Biochemist: The target is a MoaD/ThiS family protein from a Candidatus Bathyarchaeota archaeon: MVTVYVEFRGEAKRRLGIDKLTVELPENASFIELLEELERKFGWSFKDEFVDESTGSLNSKVVVLVNKTPLRRDFRLLKLKNGDTVVLFPHTVCGG

The starting antibody Fv, numbered sequentially along each chain, is: VH: EVQLVESGGGLVQPGGSLRLSCAASGFTFSDYAMTWVRQAPGKGLEWVSVIYMVDFTGYADSVKGRFTISRHNSKNTLFLQMNSLRAEDTAVYYCARSYYRRGMDVWGQGTTVTVSS VL: DIQMTQSPSSLSASVGDRVTITCRASQSSSGGANWYQQKPGKAPKLLIFATKKLETGAPSRFSGSGSGTDFTLTISSLQPEDFATYYCQQRTFLLPGTFGQGTKLEIK

Co-folded model of the target and the binder:
């Protein structure tokens, strides 16, 4: 098992008051497996927010940081490691 | 039959406290996020608080620090503890369940809270 | 916070009319919009979720459309039981979402 720390940004962070969420995953878990575990914890469709269903790539309207580095659009080879920090920026607001 | 029934509303003075309950039946309560939504007389709907299946809660800015949402899964009951009540908290309070992408698909009948001298 | 503005705030129509109610969000969201019907003295009832999906048991004359910031509820042929107030709600990430101010639909 590996321990991953998840942080949310935006209105959810402000309203829910979650600083850092600890998530336990199998060794070599993918980003998709992280999203699926979060879906089980919240009953919310994380994949619909962060993944482009047609390509399986990162949704162009979100940002994900893994250890402060932006997750590439084609993240399929990424494996999460013990102690990794993942910051989720949901669908971001453009000005106006 | 899926059902939510609120109780505990009433008349209370400003600065007072009140505890609302919502009894759930006909579904697996622990599988759903639960929400309180209020409606002031003649006004629209305002979400008040949410509690997820895990121990995470959220509040509208107007009630944060004064209201506390909680749930007792083995008793299929949702609660809203309301402290430091103000006249603007006067409303019908509904409990509702939500899941995944579906909005609030089941609502209770509401319980009325009146905050008045 | 997302602000949801419904238009019109009220409207009067005859049985059989096609009715359109719009909702505009101040910012876009991937969660889409939900629509609720509320009759006087009753709790709201979910009609449409995820912008277009009809809730089980809702009449097929109700439909939803839209994307980004603009959403529409349509009643294809108004019935007497459709007298109600209608609310849109835009879903935000991990939150219930903000309701519009409501549209009161009067029959006649």
């Amino acid at each position: 098992m590996v321990t991953v720390y998840v942080e949310f940004r935006g209105e959810a962070k402000r309203r829910l008051g979650i600083d850092k969420l600890t998530v336990e995953l199998p060794e070599n878990a993918s980003f998709i497996e992280l999203l699926e575990e979060l879906e089980r914890k919240f009953g919310w469709s994380f994949k619909d927010e962060f993944v482009d269903e047609s390509t399986g790539s990162l949704n162009s309207k979100v940002v994900v940081l893994v250890n402060k580095t932006p997750l590439r659009r084609d993240f399929r080879l990424l494996k999460l490691k013990n102690g990794d920090t993942v910051v989720l920026f949901p669908h971001t607001v453009c000005g106006g | 039959e899926v059902q939510l029934v609120e109780s505990g509303g009433g008349l209370v003075q400003p600065g007072g406290s009140l505890r609302l309950s919502c009894a759930a039946s006909g579904f697996t309560f622990s599988d759903y996020a639960m929400t309180w939504v209020r409606q002031a007389p003649g006004k629209g709907l305002e979400w008040v608080s949410v509690i997820y299946m895990v121990d995470f809660t959220g509040y509208a800015d107007s009630v944060k620090g004064r209201f506390t949402i909680s749930r007792h899964n083995s008793k299929n009951t949702l609660f809203l503890q309301m402290n430091s009540l103000r006249a603007e908290d006067t409303a019908v309070y509904y409990c509702a369940r939500s899941y995944y992408r579906r909005g609030m698909d089941v609502w209770g009948q509401g319980t009325t809270v009146t905050v008045s001298s | 916070d997302i602000q949801m503005t419904q238009s019109p705030s009220s409207l009067s129509a005859s049985v059989g009319d096609r009715v359109t109610i719009t909702c505009r969000a101040s910012q876009s969201s991937s969660g889409g919009a939900n629509w609720y019907q509320q009759k006087p003295g009753k709790a709201p009832k979910l009609l449409i979720f995820a912008t277009k999906k009809l809730e089980t048991g809702a009449p097929s004359r109700f439909s939803g459309s839209g994307s980004g910031t603009d959403f529409t509820l349509t009643i294809s042929s108004l019935q007497p039981e459709d007298f109600a107030t209608y609310y849109c709600q835009q879903r935000t990430f991990l939150l219930p979402g903000t309701f519009g101010q409501g549209t009161k639909l009067e029959i006649k």

Structural biologist: All structures and binding effects here are computed by a model, not measured.

Biochemist: What does the first trial, light-chain F93P+L95G, do?

Structural biologist: Light-chain Phe93 sits among target residues including Phe8, Trp44, Phe46, Phe50 and Pro90, while light-chain Leu95 lies along the target helix bearing Ala12, Arg15 and Leu16. The pair is predicted to destabilize the complex, and no reliable pose emerges. Lost hydrophobic surface is a likely cause, though neither substitution can be blamed individually.

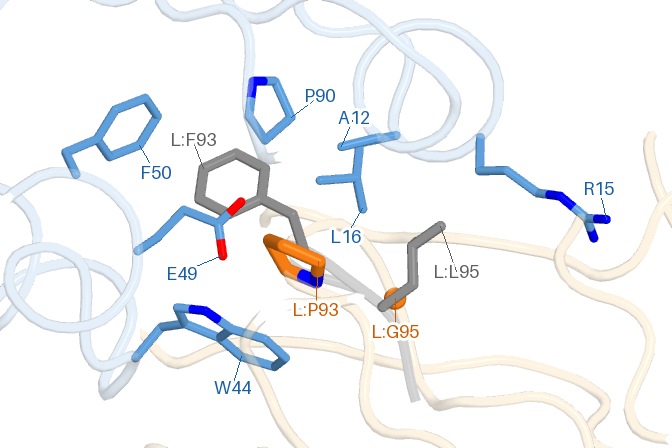
Light-chain F93P+L95G overlaid on the earlier pose near target Leu16, Trp44 and Phe50, with old side chains gray, new ones orange and target residues blue. Throughout, dashed lines are the polar contacts of just the one model drawn; only those that persist from model to model count as bonds in the text.

Biochemist: And heavy-chain M53V?

Structural biologist: This CDR-H2 methionine touches target Phe42 and Gly43. Predicted binding is improved, making this the working design. Valine contacts target Lys41 and Phe42, with a backbone hydrogen bond to the latter, while heavy-chain Ala33 and Tyr52 reach target Trp44. A shorter side chain may let the loop settle closer.

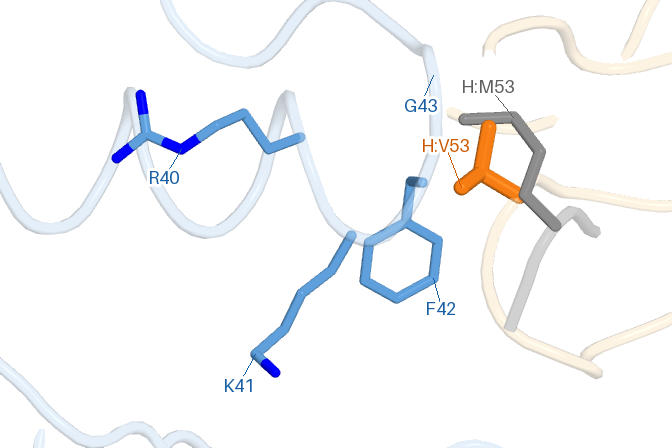
Heavy-chain M53V beside target Lys41, Phe42 and Gly43.

Biochemist: What about light-chain F93I+P96L?

Structural biologist: In CDR-L3, Phe93 occupies the target's aromatic patch and Pro96 grazes target Trp44. Predicted binding is much weaker, with no dependable pose. Removing both an aromatic ring and a rigid proline may disrupt the loop's fit.

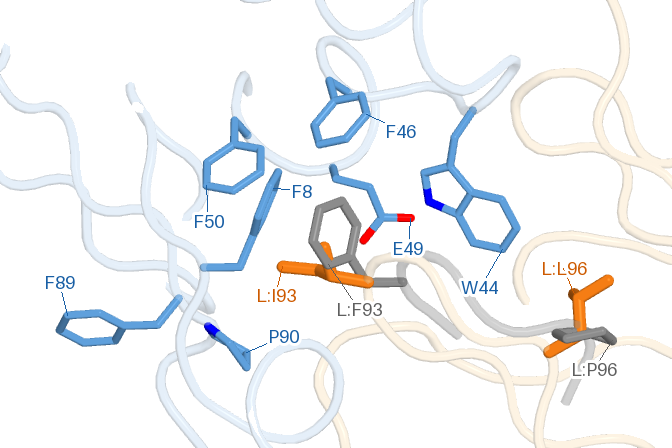
Light-chain F93I+P96L near target Trp44, Phe46 and Phe50.

Biochemist: How does heavy-chain V50G fare?

Structural biologist: The valine only brushes target Trp44. Glycine is expected to reduce affinity sharply, and the binder's placement becomes uncertain. So slight a contact cannot explain that; perhaps valine supports the shape of CDR-H2.

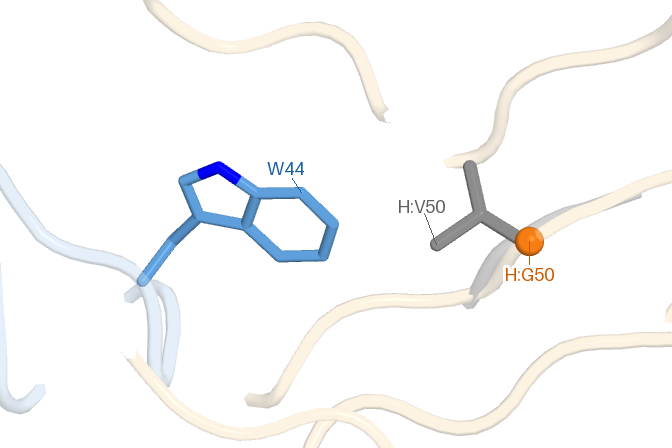
Heavy-chain V50G overlaid on the earlier pose beside target Trp44.

Biochemist: What happens with heavy-chain Y100H + light-chain F93I?

Structural biologist: The tyrosine contacts target Gly43 and Trp44, and the phenylalanine sits in the aromatic patch. Predicted binding is reduced. Histidine finds no lasting contact, while isoleucine keeps target Phe46, Phe50 and Pro90 but loses Phe8, Ala12 and Glu49. Either substitution could be responsible.

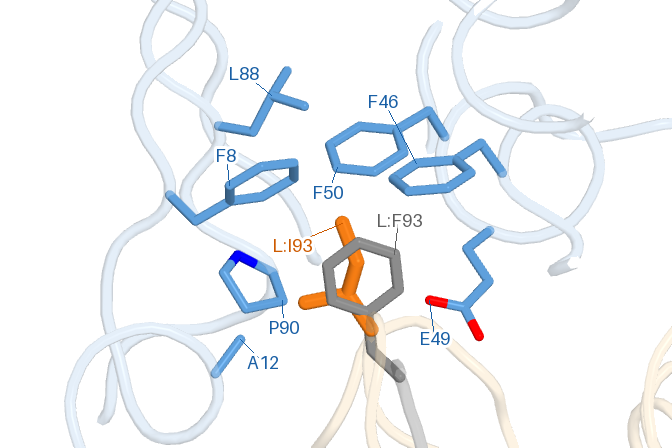
Light-chain F93I among target Phe8, Phe46, Phe50 and Pro90.

Biochemist: And light-chain F93I alone?

Structural biologist: The ring's neighbors include target Phe8, Phe46 and Phe50. Isoleucine is predicted to destabilize the complex greatly, and no pose is trustworthy. Hydrophobicity alone seems insufficient here.

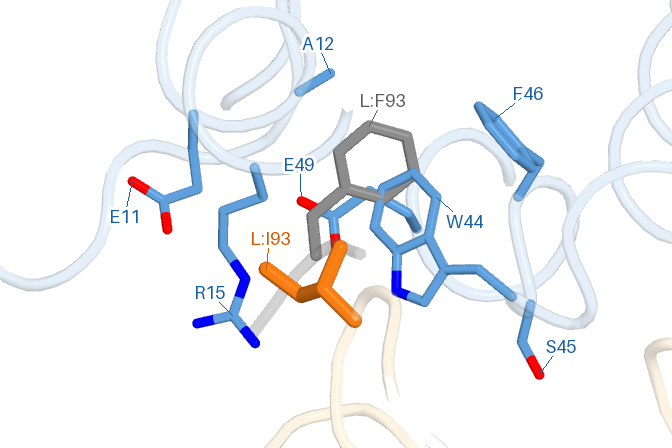
Light-chain F93I near target Ala12, Trp44 and Phe46.

Biochemist: How does heavy-chain V53W compare with the working design?

Structural biologist: Besides touching target Lys41 and Phe42, the valine makes a backbone hydrogen bond to the latter. Tryptophan is predicted to be very harmful, leaving no convincing pose, so valine stays. The bulky ring probably prevents the loop's close approach.

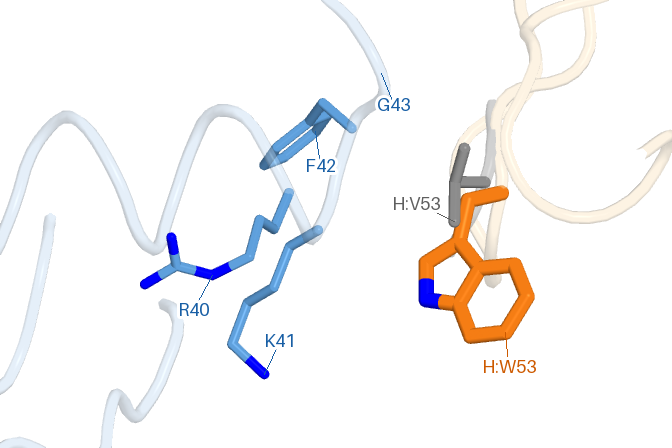
Heavy-chain V53W overlaid on the earlier pose near target Lys41 and Phe42.

Biochemist: What about heavy-chain V53I + light-chain S30K?

Structural biologist: That changes the same valine and a CDR-L1 serine that hydrogen-bonds to target Glu49 and His91. Predicted binding is greatly reduced, without a settled pose. Crowding or lost hydrogen bonds could each contribute.

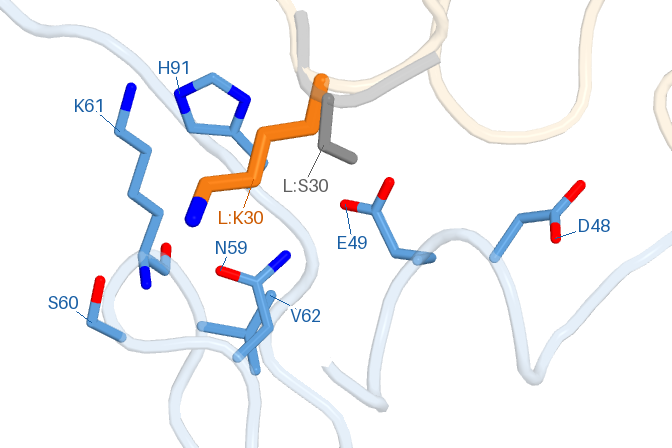
Light-chain S30K overlaid on the earlier pose near target Glu49, Lys61 and His91.

Biochemist: And heavy-chain Y99D+Y100K?

Structural biologist: In CDR-H3, Tyr99 skims target Gly43, while Tyr100 contacts target Gly43 and Trp44. The pair is expected to enhance affinity and joins the working design. Aspartate stays peripheral; lysine keeps the tyrosine's contacts and adds a backbone hydrogen bond with target Ser45. Better backbone pairing may help, but neither substitution is tested alone.

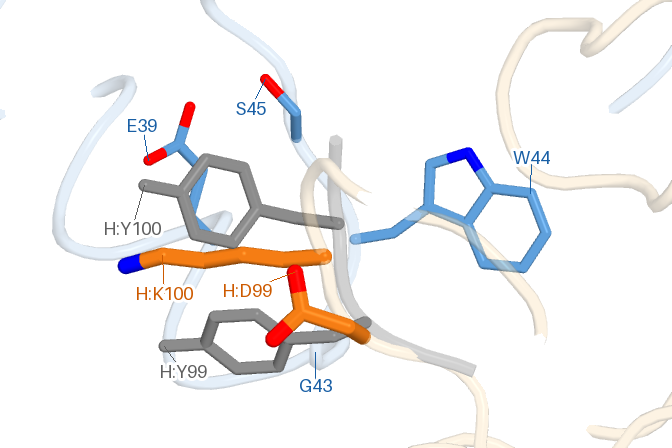
Heavy-chain Y99D+Y100K beside target Glu39, Gly43, Trp44 and Ser45.

Biochemist: What does heavy-chain R101L do?

Structural biologist: The arginine forms a salt bridge with target Glu39 but lies near target Lys47. Predicted binding is essentially unchanged, so arginine stays. Leucine makes no persistent contact; losing both attraction and repulsion may balance out.

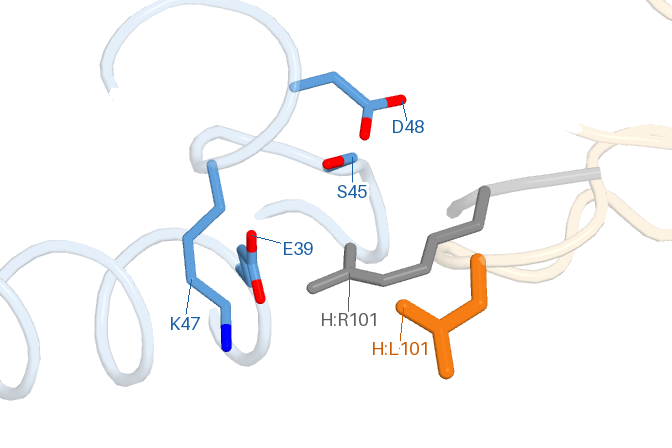
Heavy-chain R101L near target Glu39, Lys47 and Asp48.

Biochemist: How about heavy-chain S98Q + light-chain G31S?

Structural biologist: The CDR-H3 serine grazes target Gly43 and Trp44; the CDR-L1 glycine has no regular partner. The pair is predicted to stabilize the complex and is carried forward. Glutamine lies against target Trp44, while light-chain Ser31 remains unengaged. Heavy-chain Tyr52 also reaches target Ile18. Fuller packing is a plausible reason, though the credit cannot be divided.

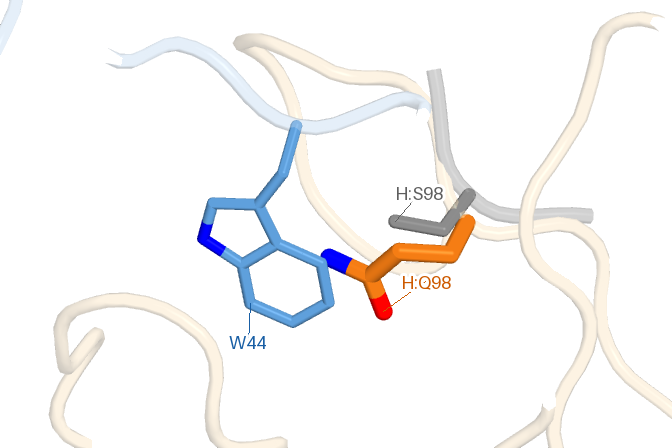
Heavy-chain S98Q beside target Trp44.

Biochemist: And heavy-chain Q98W?

Structural biologist: The glutamine touches target Trp44. Tryptophan is predicted to be harmless but no improvement, so glutamine remains. That contact persists, while heavy-chain Lys100 loses its bonds to target Glu39 and Ser45, possibly offsetting gains elsewhere.

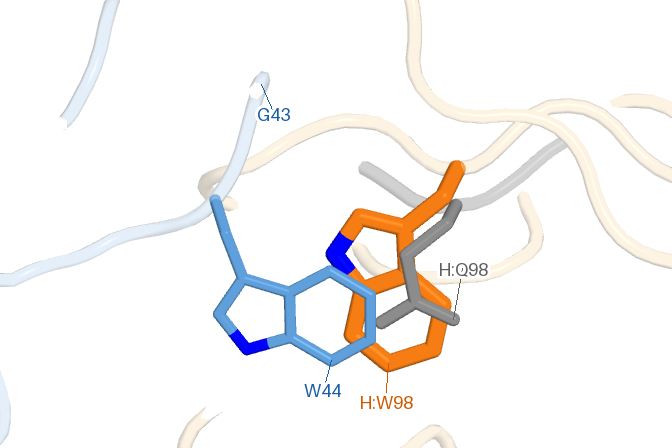
Heavy-chain Q98W beside target Gly43 and Trp44.

Biochemist: What does light-chain F93I do in this working design?

Structural biologist: The phenylalanine now contacts target Phe46, Glu49, Phe50 and Pro90. Predicted binding is weaker. Isoleucine keeps those partners and adds target Val93, so its contacts alone don't explain the result. A flat ring probably fits the aromatic neighbors better.

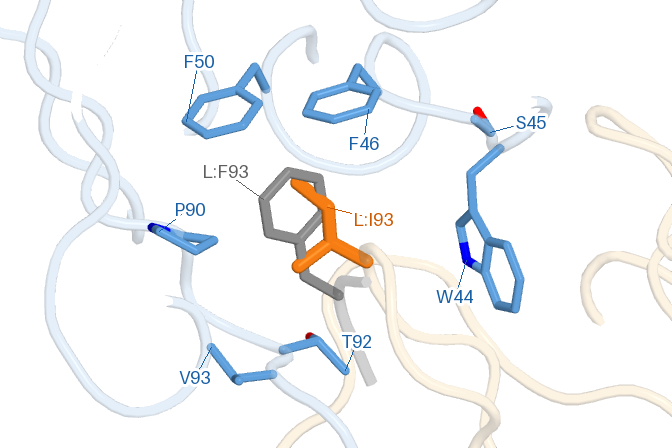
Light-chain F93I among target Phe46, Phe50, Pro90 and Val93.

Biochemist: What about heavy-chain Y52T+F56K?

Structural biologist: Both CDR-H2 rings touch target Ile18 and Phe42, and the tyrosine also meets target Leu16 and Trp44. The pair is predicted to be harmful. Threonine scarcely reaches target Phe42, and lysine lies against target Arg15, Leu16 and Gly17. Hydrophobic coverage probably suffers.

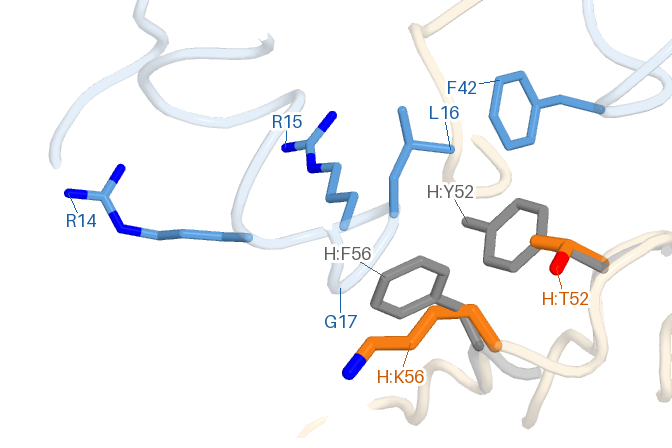
Heavy-chain Y52T+F56K near target Arg15, Leu16 and Phe42, with the old binder overlaid on the new pose.

Biochemist: And light-chain S28H?

Structural biologist: The serine lightly touches target His91. Predicted binding is about the same, so serine stays. Histidine only brushes target Lys61, His91 and Val93, suggesting a peripheral position.

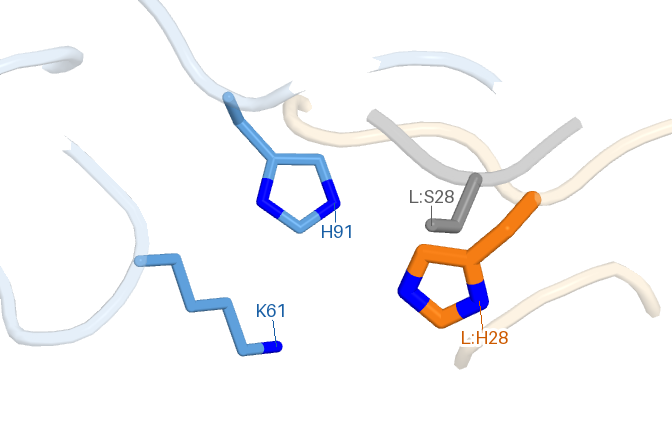
Light-chain S28H near target Lys61 and His91.

Biochemist: How does heavy-chain F56A fare?

Structural biologist: The ring covers target Ile18 and Phe42. Alanine is expected to reduce affinity. It retains only target Ile18, suggesting that the ring's reach across this hydrophobic surface matters.

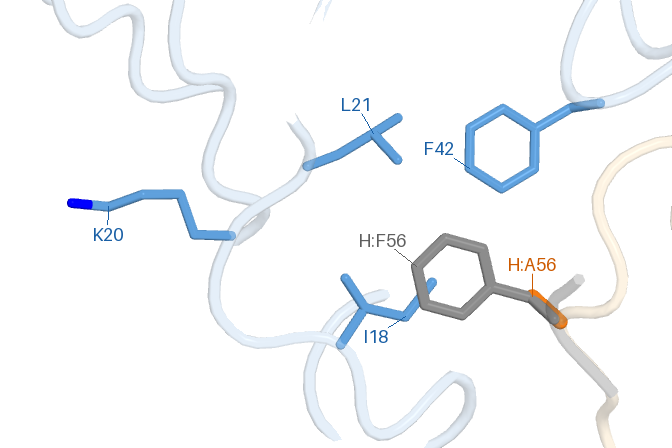
Heavy-chain F56A near target Ile18, Leu21 and Phe42.

Biochemist: And light-chain S28P?

Structural biologist: The serine skims target His91. Predicted binding is effectively unchanged, and proline is not adopted. It makes no consistent contact, and there is probably little to lose.

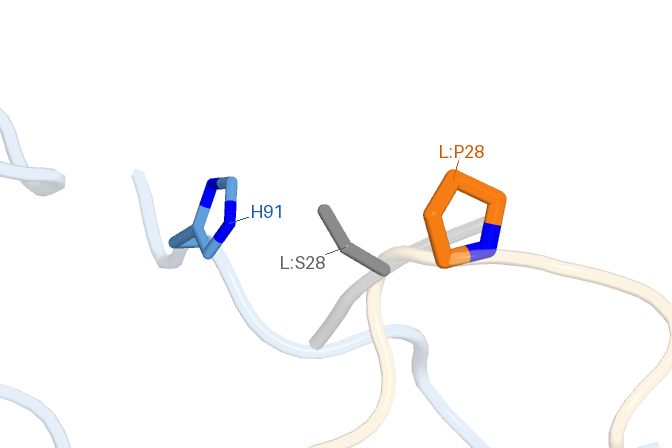
Light-chain S28P near target His91.

Biochemist: Which design comes out best?

Structural biologist: The one carrying heavy-chain M53V+S98Q+Y99D+Y100K and light-chain G31S, with a confidently modelled interface and far stronger predicted binding than the start: VH: EVQLVESGGGLVQPGGSLRLSCAASGFTFSDYAMTWVRQAPGKGLEWVSVIYVVDFTGYADSVKGRFTISRHNSKNTLFLQMNSLRAEDTAVYYCARQDKRRGMDVWGQGTTVTVSS VL: DIQMTQSPSSLSASVGDRVTITCRASQSSSSGANWYQQKPGKAPKLLIFATKKLETGAPSRFSGSGSGTDFTLTISSLQPEDFATYYCQQRTFLLPGTFGQGTKLEIK

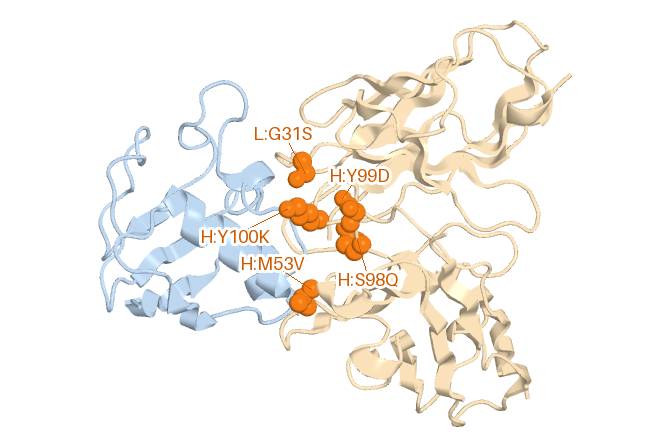
The final complex, with the target pale blue, the binder pale orange and changed side chains as orange spheres.

Biochemist: What does this target want from a binder?

Structural biologist: The predictions favor covering its hydrophobic surface with aromatic rings: light-chain Phe93 against target Phe46, Phe50 and Pro90, and heavy-chain Tyr52 and Phe56 over target Ile18 and Phe42. Light-chain Leu94 is also central, though never substituted. Compact valine is favored at heavy-chain 53, as is the combination including heavy-chain Gln98 and Lys100 around target Trp44. Light-chain 28 and heavy-chain 101 appear to tolerate the substitutions tried. The predictions argue against removing those aromatic rings, putting tryptophan at heavy-chain 53 or glycine at heavy-chain 50, and, less certainly, disturbing light-chain Ser30's hydrogen bonds.